A lysine on a target helix marks this site, its long, positively charged side chain set between a hydrophobic patch and several acidic residues. The target is 2-dehydro-3-deoxy-6-phosphogalactonate aldolase from Gammaproteobacteria, and the binder is a 92-residue minibinder. All structures here are modeled, so every effect on binding is a prediction and not a measurement.

Target sequence: MANLKANPFFQSLPLVAILRGILPSEILPAAKILIEEGYRFIEVPLNSPDALMSIKLLVDEYGDEAIVGAGTVTDQQKLIDVLETGAKLIVTPNMNPDVISIASKRGCIVMPGIQTTTEAFTALSCGASALKFFPAEVIGAKGIKAMKSVLPEGTVCLPVGGVAANKESMQEYLDVGADGFGLGSGLYQKGMSLEELKSRSHAYKKAWLGTQK

Starting binder: GRLEREFLSFLDRPTRSHLLIAKKLSADEEQYERLKKNWLKYKAKVFKEAKRIARENDEEEAKRKLRALYKEARKVSKNVLIKLYEEYEARQ

Folding the sequences together gives this model.
Amino acid sequence: MANLKANPFFQSLPLVAILRGILPSEILPAAKILIEEGYRFIEVPLNSPDALMSIKLLVDEYGDEAIVGAGTVTDQQKLIDVLETGAKLIVTPNMNPDVISIASKRGCIVMPGIQTTTEAFTALSCGASALKFFPAEVIGAKGIKAMKSVLPEGTVCLPVGGVAANKESMQEYLDVGADGFGLGSGLYQKGMSLEELKSRSHAYKKAWLGTQK
Amino acid sequence: GRLEREFLSFLDRPTRSHLLIAKKLSADEEQYERLKKNWLKYKAKVFKEAKRIARENDEEEAKRKLRALYKEARKVSKNVLIKLYEEYEARQ
Repeated sequence: MANLKANPFFQSLPLVAILRGILPSEILPAAKILIEEGYRFIEVPLNSPDALMSIKLLVDEYGDEAIVGAGTVTDQQKLIDVLETGAKLIVTPNMNPDVISIASKRGCIVMPGIQTTTEAFTALSCGASALKFFPAEVIGAKGIKAMKSVLPEGTVCLPVGGVAANKESMQEYLDVGADGFGLGSGLYQKGMSLEELKSRSHAYKKAWLGTQK
Repeated sequence: GRLEREFLSFLDRPTRSHLLIAKKLSADEEQYERLKKNWLKYKAKVFKEAKRIARENDEEEAKRKLRALYKEARKVSKNVLIKLYEEYEARQ
């Protein structure tokens, strides 16, 4: 992919669903809800129960209509296991050059976590598709603005951590150059019902659409 | 030809992930070896059918039929792994 900003899925709804703690028995019904709501980026963190099973099910069922894969892919061994599922989305909390480089060469969309300009430039040089500003509530809008002022034009910036399902929360980051968001515990928590997931995913979508007027 | 090679190469990755997960979820080596044998027999059957489809159809019809064959193979894998996962959970 030449540029994530130009990706039709990203242009349609630049929200990454983070399903930390989801069970294999829950992943397909949850993914169905998200995709019907318009989500096209879904990841299962590897610290979720039997995450590789969930990721395989997700990729096999929805990999042709969404960009799906794994989060918390912190090292190369974990990445190898994830790539065997056919995952196309790799999200990490850390900036690991080997993970980024290998995943990028395999054609994945790679979203490594960063907090500093050195990490940001290194991640981009390794082939990162977007920069996950994590935790966004710690970095803050001012920190993101400052880093964006020196990053290459067209760098995709995704705040992750503490983003609420309301226009005000999202707009704060968009005003300083964010391009989308990763949605964690505000969207999904272990043990959450499918009805609650549907409600929260709709609320985040409505909040996003509210910022686009 | 090229379509056949592309489809068969694509099927190899689902086999590796299927077996990786089956090994982790199996109660013992004996169960895993039985599941592995059954899956490889099924994969060989799918490969034979894919070759036949590619040789006997024009490109557009072959694409349609190969896509359907792949979807069926994913369903078979899913059914095996979900049942195995339910057994695994019951042992926990």

The binder meets the target with its first and third helices. From the first, Pro14, Ser17 and Ile21 gather around that lysine, target Lys56. From the third, Leu81 rests against target Met53 and Lys56, while Arg74 pairs with target Asp64.

The first candidate carries S77Q on the third helix, where Ser77 only grazes target Lys56. It ranks far lower than the start, which remains the running best. The model cannot place this binder with confidence, so there are no new contacts to read. Glutamine may be too long for the space.

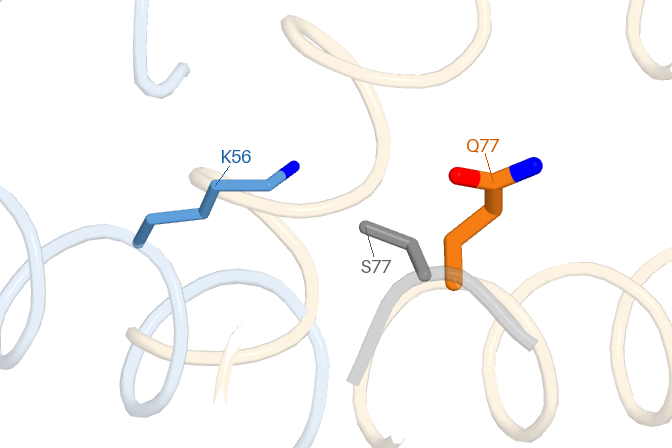
S77Q laid onto the earlier design's pose near target Lys56, with the old side chain gray, the new one orange and target residues blue. Throughout, dashed lines are the polar contacts of just the one model drawn; only those that persist from model to model count as bonds in the text.

L20F enlarges a first-helix leucine that brushes target Leu52 and Asp81. The ranking hardly moves, and the substitution is set aside. Phe20 packs against target Leu52, Asp81 and Glu84, but binder Arg16 loses its packing and salt bridge with Glu84. Gain and loss plausibly cancel.

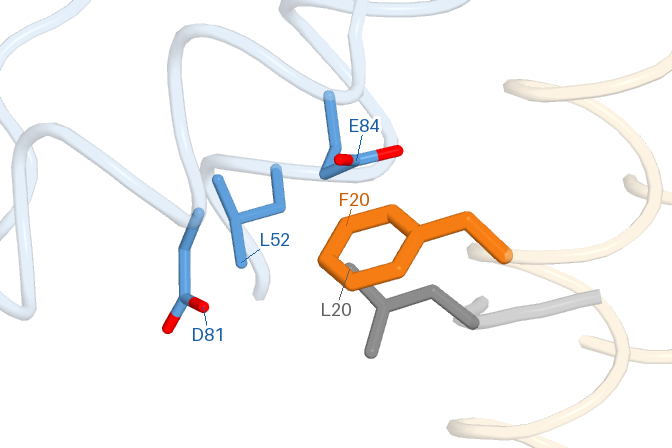
L20F with target Leu52, Asp81 and Glu84.

Y70R replaces a third-helix tyrosine that has no lasting contact with the target. This candidate is predicted to bind more tightly and becomes the running best. Arg70 finds no steady partner either, although binder Arg74 trades a hydrogen bond to the backbone of target Asp60 for a salt bridge with that residue. Added positive charge may suit this acidic stretch, but no direct contact explains the gain.

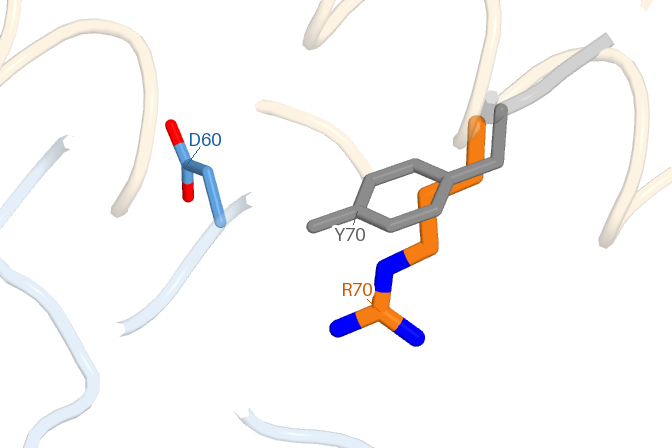
Y70R with target Asp60.

On the first helix, P14N changes a proline whose backbone hydrogen-bonds to target Lys56. The candidate ranks far higher, and Asn14 is carried forward alongside Arg70. The asparagine also hydrogen-bonds to Lys56, and binder Ser17 settles back against the lysine. A polar residue free of proline's backbone constraints probably lets this part of the helix sit better.

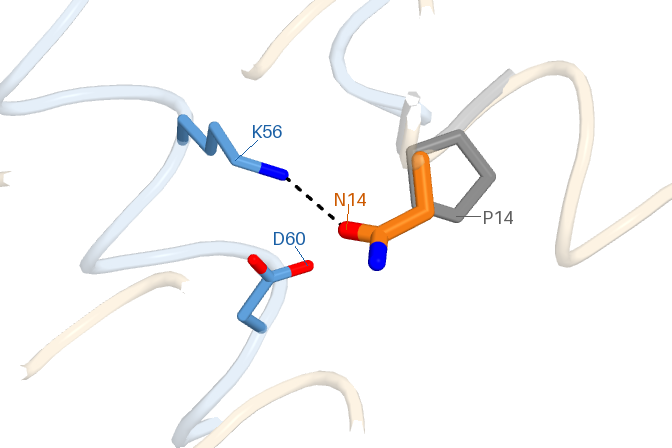
P14N with target Lys56 and Asp60.

Next comes L25Y, at a first-helix leucine in slight contact with target Asp50 and Met53. Predicted binding is weaker, so the running best stands. Tyr25 lies against Asp50 and hydrogen-bonds to it, as binder Tyr85 now does, while binder Lys24 loses its salt bridge to that aspartate. The new hydrogen bonds may not repay the lost charge pair.

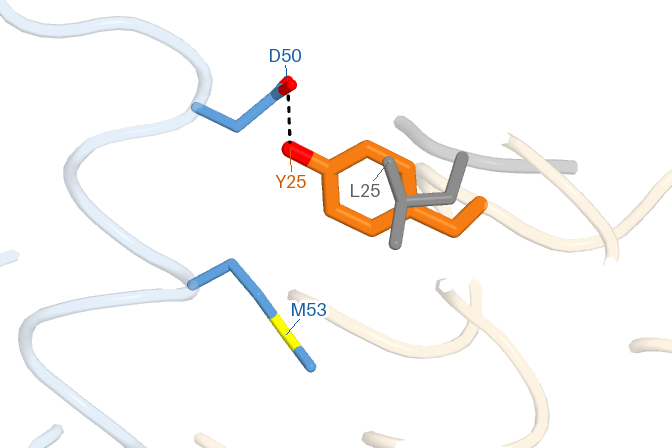
L25Y with target Asp50 and Met53.

R13G+I21K+L25V alters three first-helix positions. Arg13 skims target Leu83, Glu84 and Gly86, Ile21 packs against target Leu52, Met53 and Lys56, and Leu25 lightly meets target Asp50 and Met53. The combination ranks far lower and is dropped. It yields no reliable bound arrangement. I21K is the natural suspect, since it puts a positive charge on a hydrophobic patch beside another lysine, but its effect cannot be separated from the others.

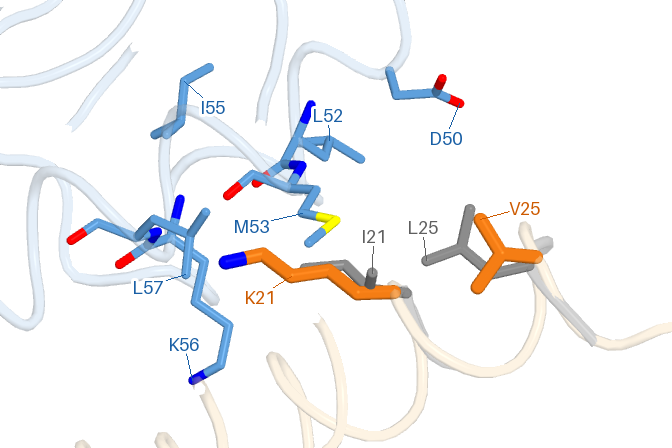
I21K+L25V laid onto the earlier design's pose, with target Asp50, Leu52, Met53, Ile55, Lys56 and Leu57.

L81M exchanges the third-helix leucine that leans on target Lys56. This candidate is predicted to bind more weakly, and the leucine stays. Met81 gives up that packing and only just reaches target Met53. The branched leucine seems to fit the hydrocarbon stem of Lys56 better than a flexible methionine does.

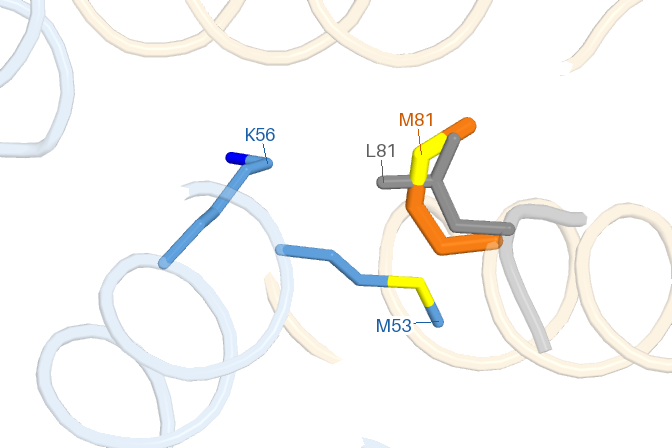
L81M with target Met53 and Lys56.

L20F now goes into the binder that carries Asn14 and Arg70, where Leu20 packs against target Asp81. It ranks higher and takes over as the running best. The ring spreads across target Leu52, Asp81 and Glu84. Elsewhere, binder Lys24 meets Leu52, binder Leu81 meets target Met53, and binder Tyr85 hydrogen-bonds to target Asp50, although some contacts go, including the salt bridge from Lys24 to Asp50. This time binder Arg16 suffers no loss at Glu84, which may be why the same substitution fares differently.

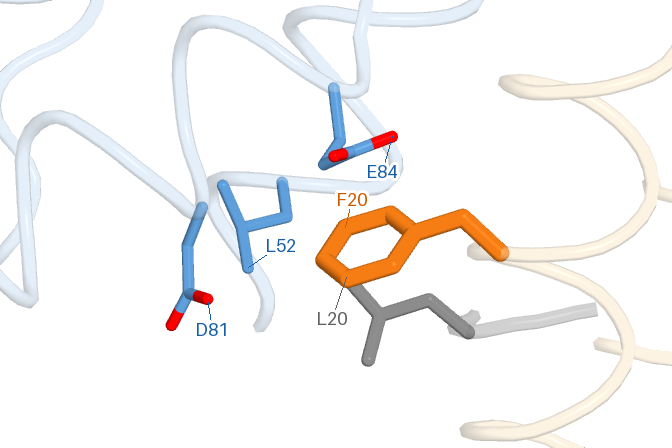
L20F with target Leu52, Asp81 and Glu84.

In N14D+L25F+L81E, the outgoing Asn14 by now only brushes target Lys56 and Asp60, Leu25 grazes target Met53, and Leu81 presses on Met53 and Lys56. The candidate ranks lower, leaving the running best unchanged. Phe25 packs against target Asp50 and Met53, and Glu81 forms a salt bridge with Lys56. However, Asp14 and Glu81 both sit near the negative Asp60, and binder Ser17 loses its hydrogen bond to Lys56. Repulsion may outweigh the new contacts, though no single substitution can be blamed.

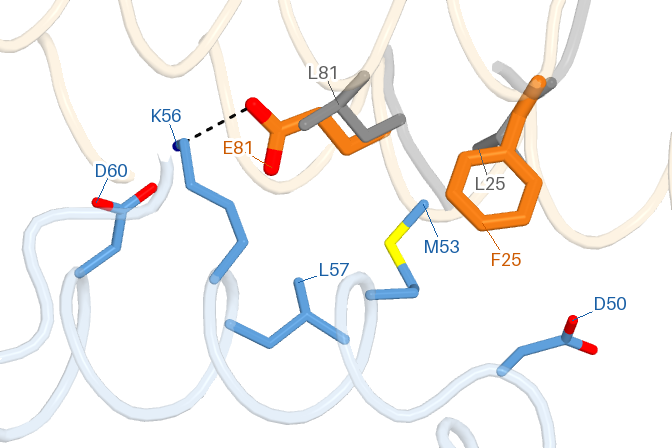
L25F+L81E with target Asp50, Met53, Lys56, Leu57 and Asp60.

L81V shortens the same leucine, still in contact with target Met53 and Lys56. It is predicted to bind far more weakly and is not kept. Val81 holds on to Met53 but no longer covers Lys56, which gains a hydrogen bond from binder Ser77. Together with the methionine result, this suggests that the position needs nonpolar packing on the lysine. Valine's poorer fit to a helix may add to the cost.

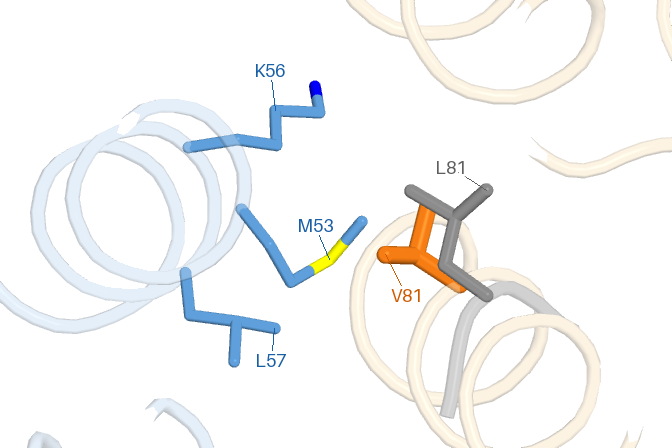
L81V with target Met53, Lys56 and Leu57.

R13E+N14E+L25Y involves three loosely engaged residues. Arg13 has no steady target contact, Asn14 lies at the edge of target Lys56 and Asp60, and Leu25 just touches target Met53. The candidate ranks higher, and all three substitutions enter the running best. Glu13 remains without a partner. Glu14 forms a salt bridge with Lys56 despite the nearby Asp60, and Tyr25 hydrogen-bonds to target Asp50 while packing on it and Met53. On the third helix, binder Arg70, Arg74 and Ser77 gain contacts with target Asp64, the Val59 backbone and Asp60, respectively.

The credit cannot be divided among the three. Glutamate's extra length may allow a pairing that Asp14 does not make. Tyr25, unfavorable alone in the earlier background, may cost less now that the salt bridge from binder Lys24 to target Asp50 is already gone.

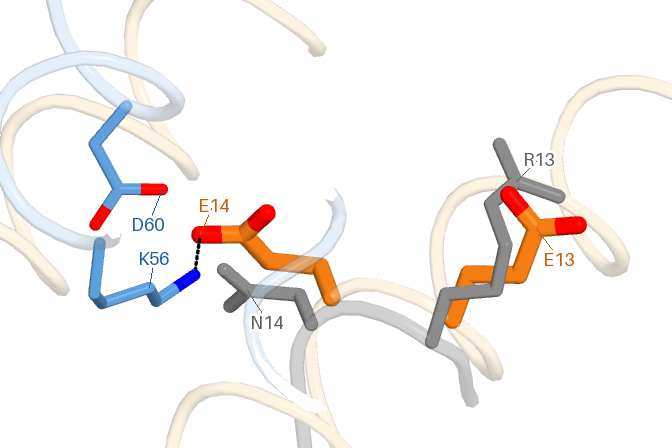
R13E+N14E with target Lys56 and Asp60.

K78N replaces a third-helix lysine that packs against target Leu28, forms a salt bridge with target Glu61 and hydrogen-bonds through its backbone to target Asp60. Predicted binding is about the same, and Lys78 is retained. Asn78 instead rests on target Leu57 and hydrogen-bonds to its backbone, which perhaps offsets the lost salt bridge and several neighboring contacts.

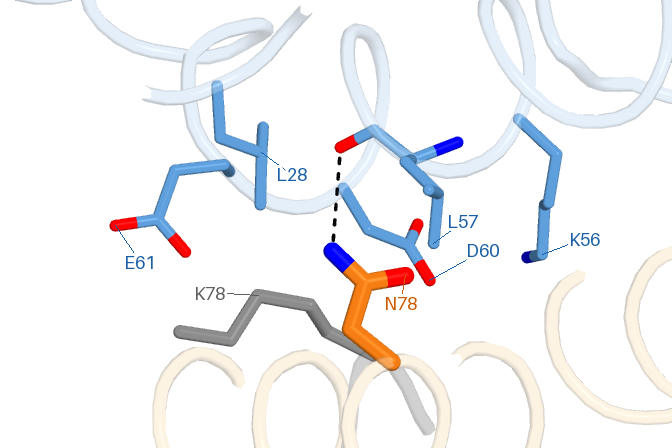
K78N with target Leu28, Lys56, Leu57, Asp60 and Glu61.

K24R swaps the first-helix lysine lying against target Leu52. The candidate ranks about level with the running best and does not replace it. Arg24 covers the same leucine, so either long side chain appears to serve.

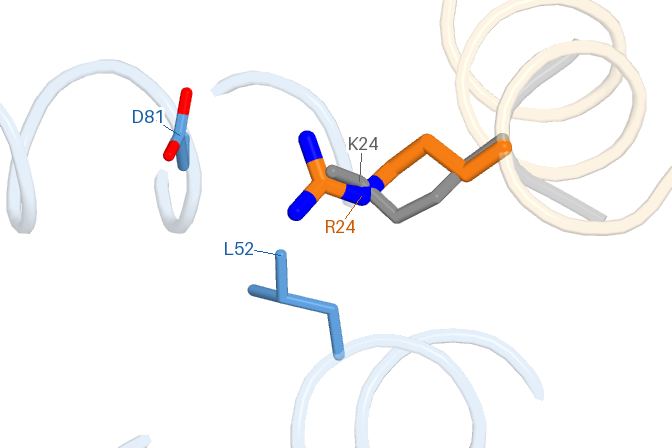
K24R with target Leu52 and Asp81.

With R16H, the residue changed is the first-helix arginine that packs against target Glu84 and pairs with its charge. The ranking is essentially unchanged, and Arg16 stays. His16 keeps the packing and offers a hydrogen bond in place of the salt bridge, apparently a fair exchange.

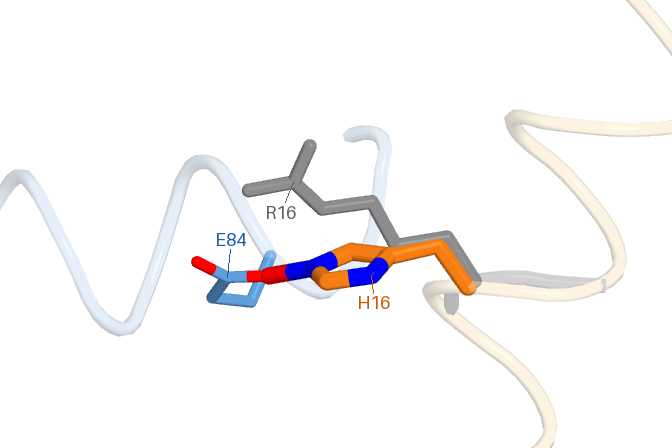
R16H with target Glu84.

Y85W enlarges the third-helix tyrosine that covers target Pro24, Asp50 and Met53 and hydrogen-bonds to Asp50. It is predicted to bind about as tightly and is not carried forward. Trp85 covers the same residues without the hydrogen bond, while binder Lys71 gains a salt bridge with target Glu65. Aromatic packing may matter more here than the hydroxyl.

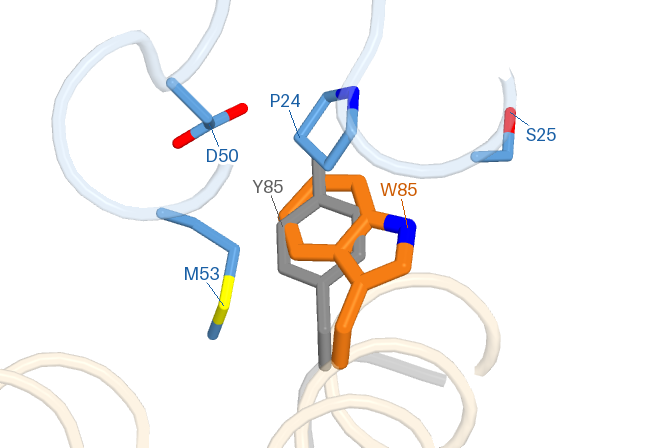
Y85W with target Pro24, Ser25, Asp50 and Met53.

R74S trims a third-helix arginine that hydrogen-bonds to the backbone of target Val59, lies on target Asp60 and pairs with target Asp64. The rank holds roughly steady, and the running best stands. Ser74 keeps only the Asp60 contact, which binder Lys78 now shares, and binder Arg70 stops packing on Asp64. The contacts do not explain why these losses cost so little.

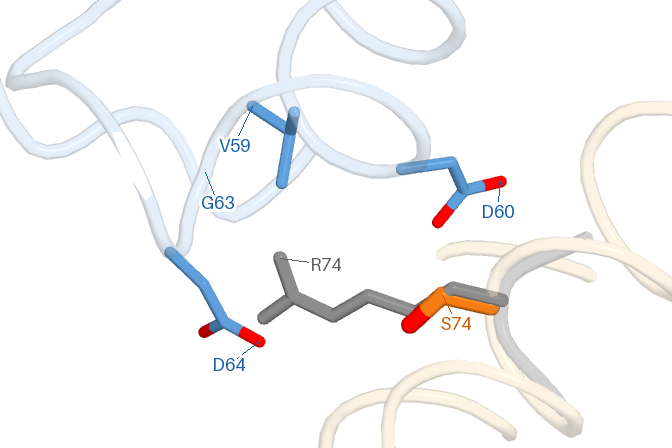
R74S with target Val59, Asp60, Gly63 and Asp64.

The overall best is the candidate produced by R13E+N14E+L25Y. Relative to the start it carries R13E+P14E+L20F+L25Y+Y70R and ranks far higher, with a confidently modeled interface.

Final binder: GRLEREFLSFLDEETRSHLFIAKKYSADEEQYERLKKNWLKYKAKVFKEAKRIARENDEEEAKRKLRALRKEARKVSKNVLIKLYEEYEARQ

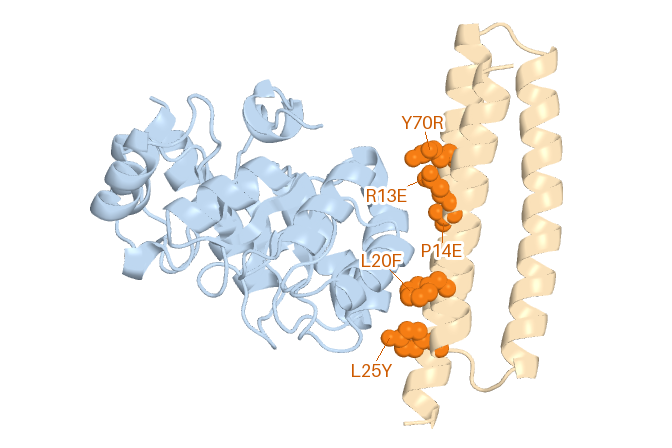
The whole final complex, with the target pale blue, the binder pale orange and the side chains that differ from the start as orange spheres.

The predictions favor a binder that surrounds target Lys56, with polar partners at binder positions 14 and 17 and nonpolar packing from Ile21 and Leu81. Asparagine at 14 ranks far above proline, and glutamate serves there in the best combination. Binder Phe20 is favored over target Leu52, Asp81 and Glu84 in the background where it costs Arg16 no contact. Binder Tyr25 and Tyr85 cover target Asp50 and Met53, although Tyr25 has support only alongside other substitutions. Near the acidic stretch around target Asp64, arginine at binder position 70 is preferred to tyrosine.

Binder positions 16, 24, 74, 78 and 85 each tolerate the one alternative tried. The predictions argue against glutamine at 77 and methionine or valine at 81. Less certainly, because the evidence comes from combined substitutions, they also disfavor a charge at 21 and acidic residues at both 14 and 81, crowded beside target Asp60.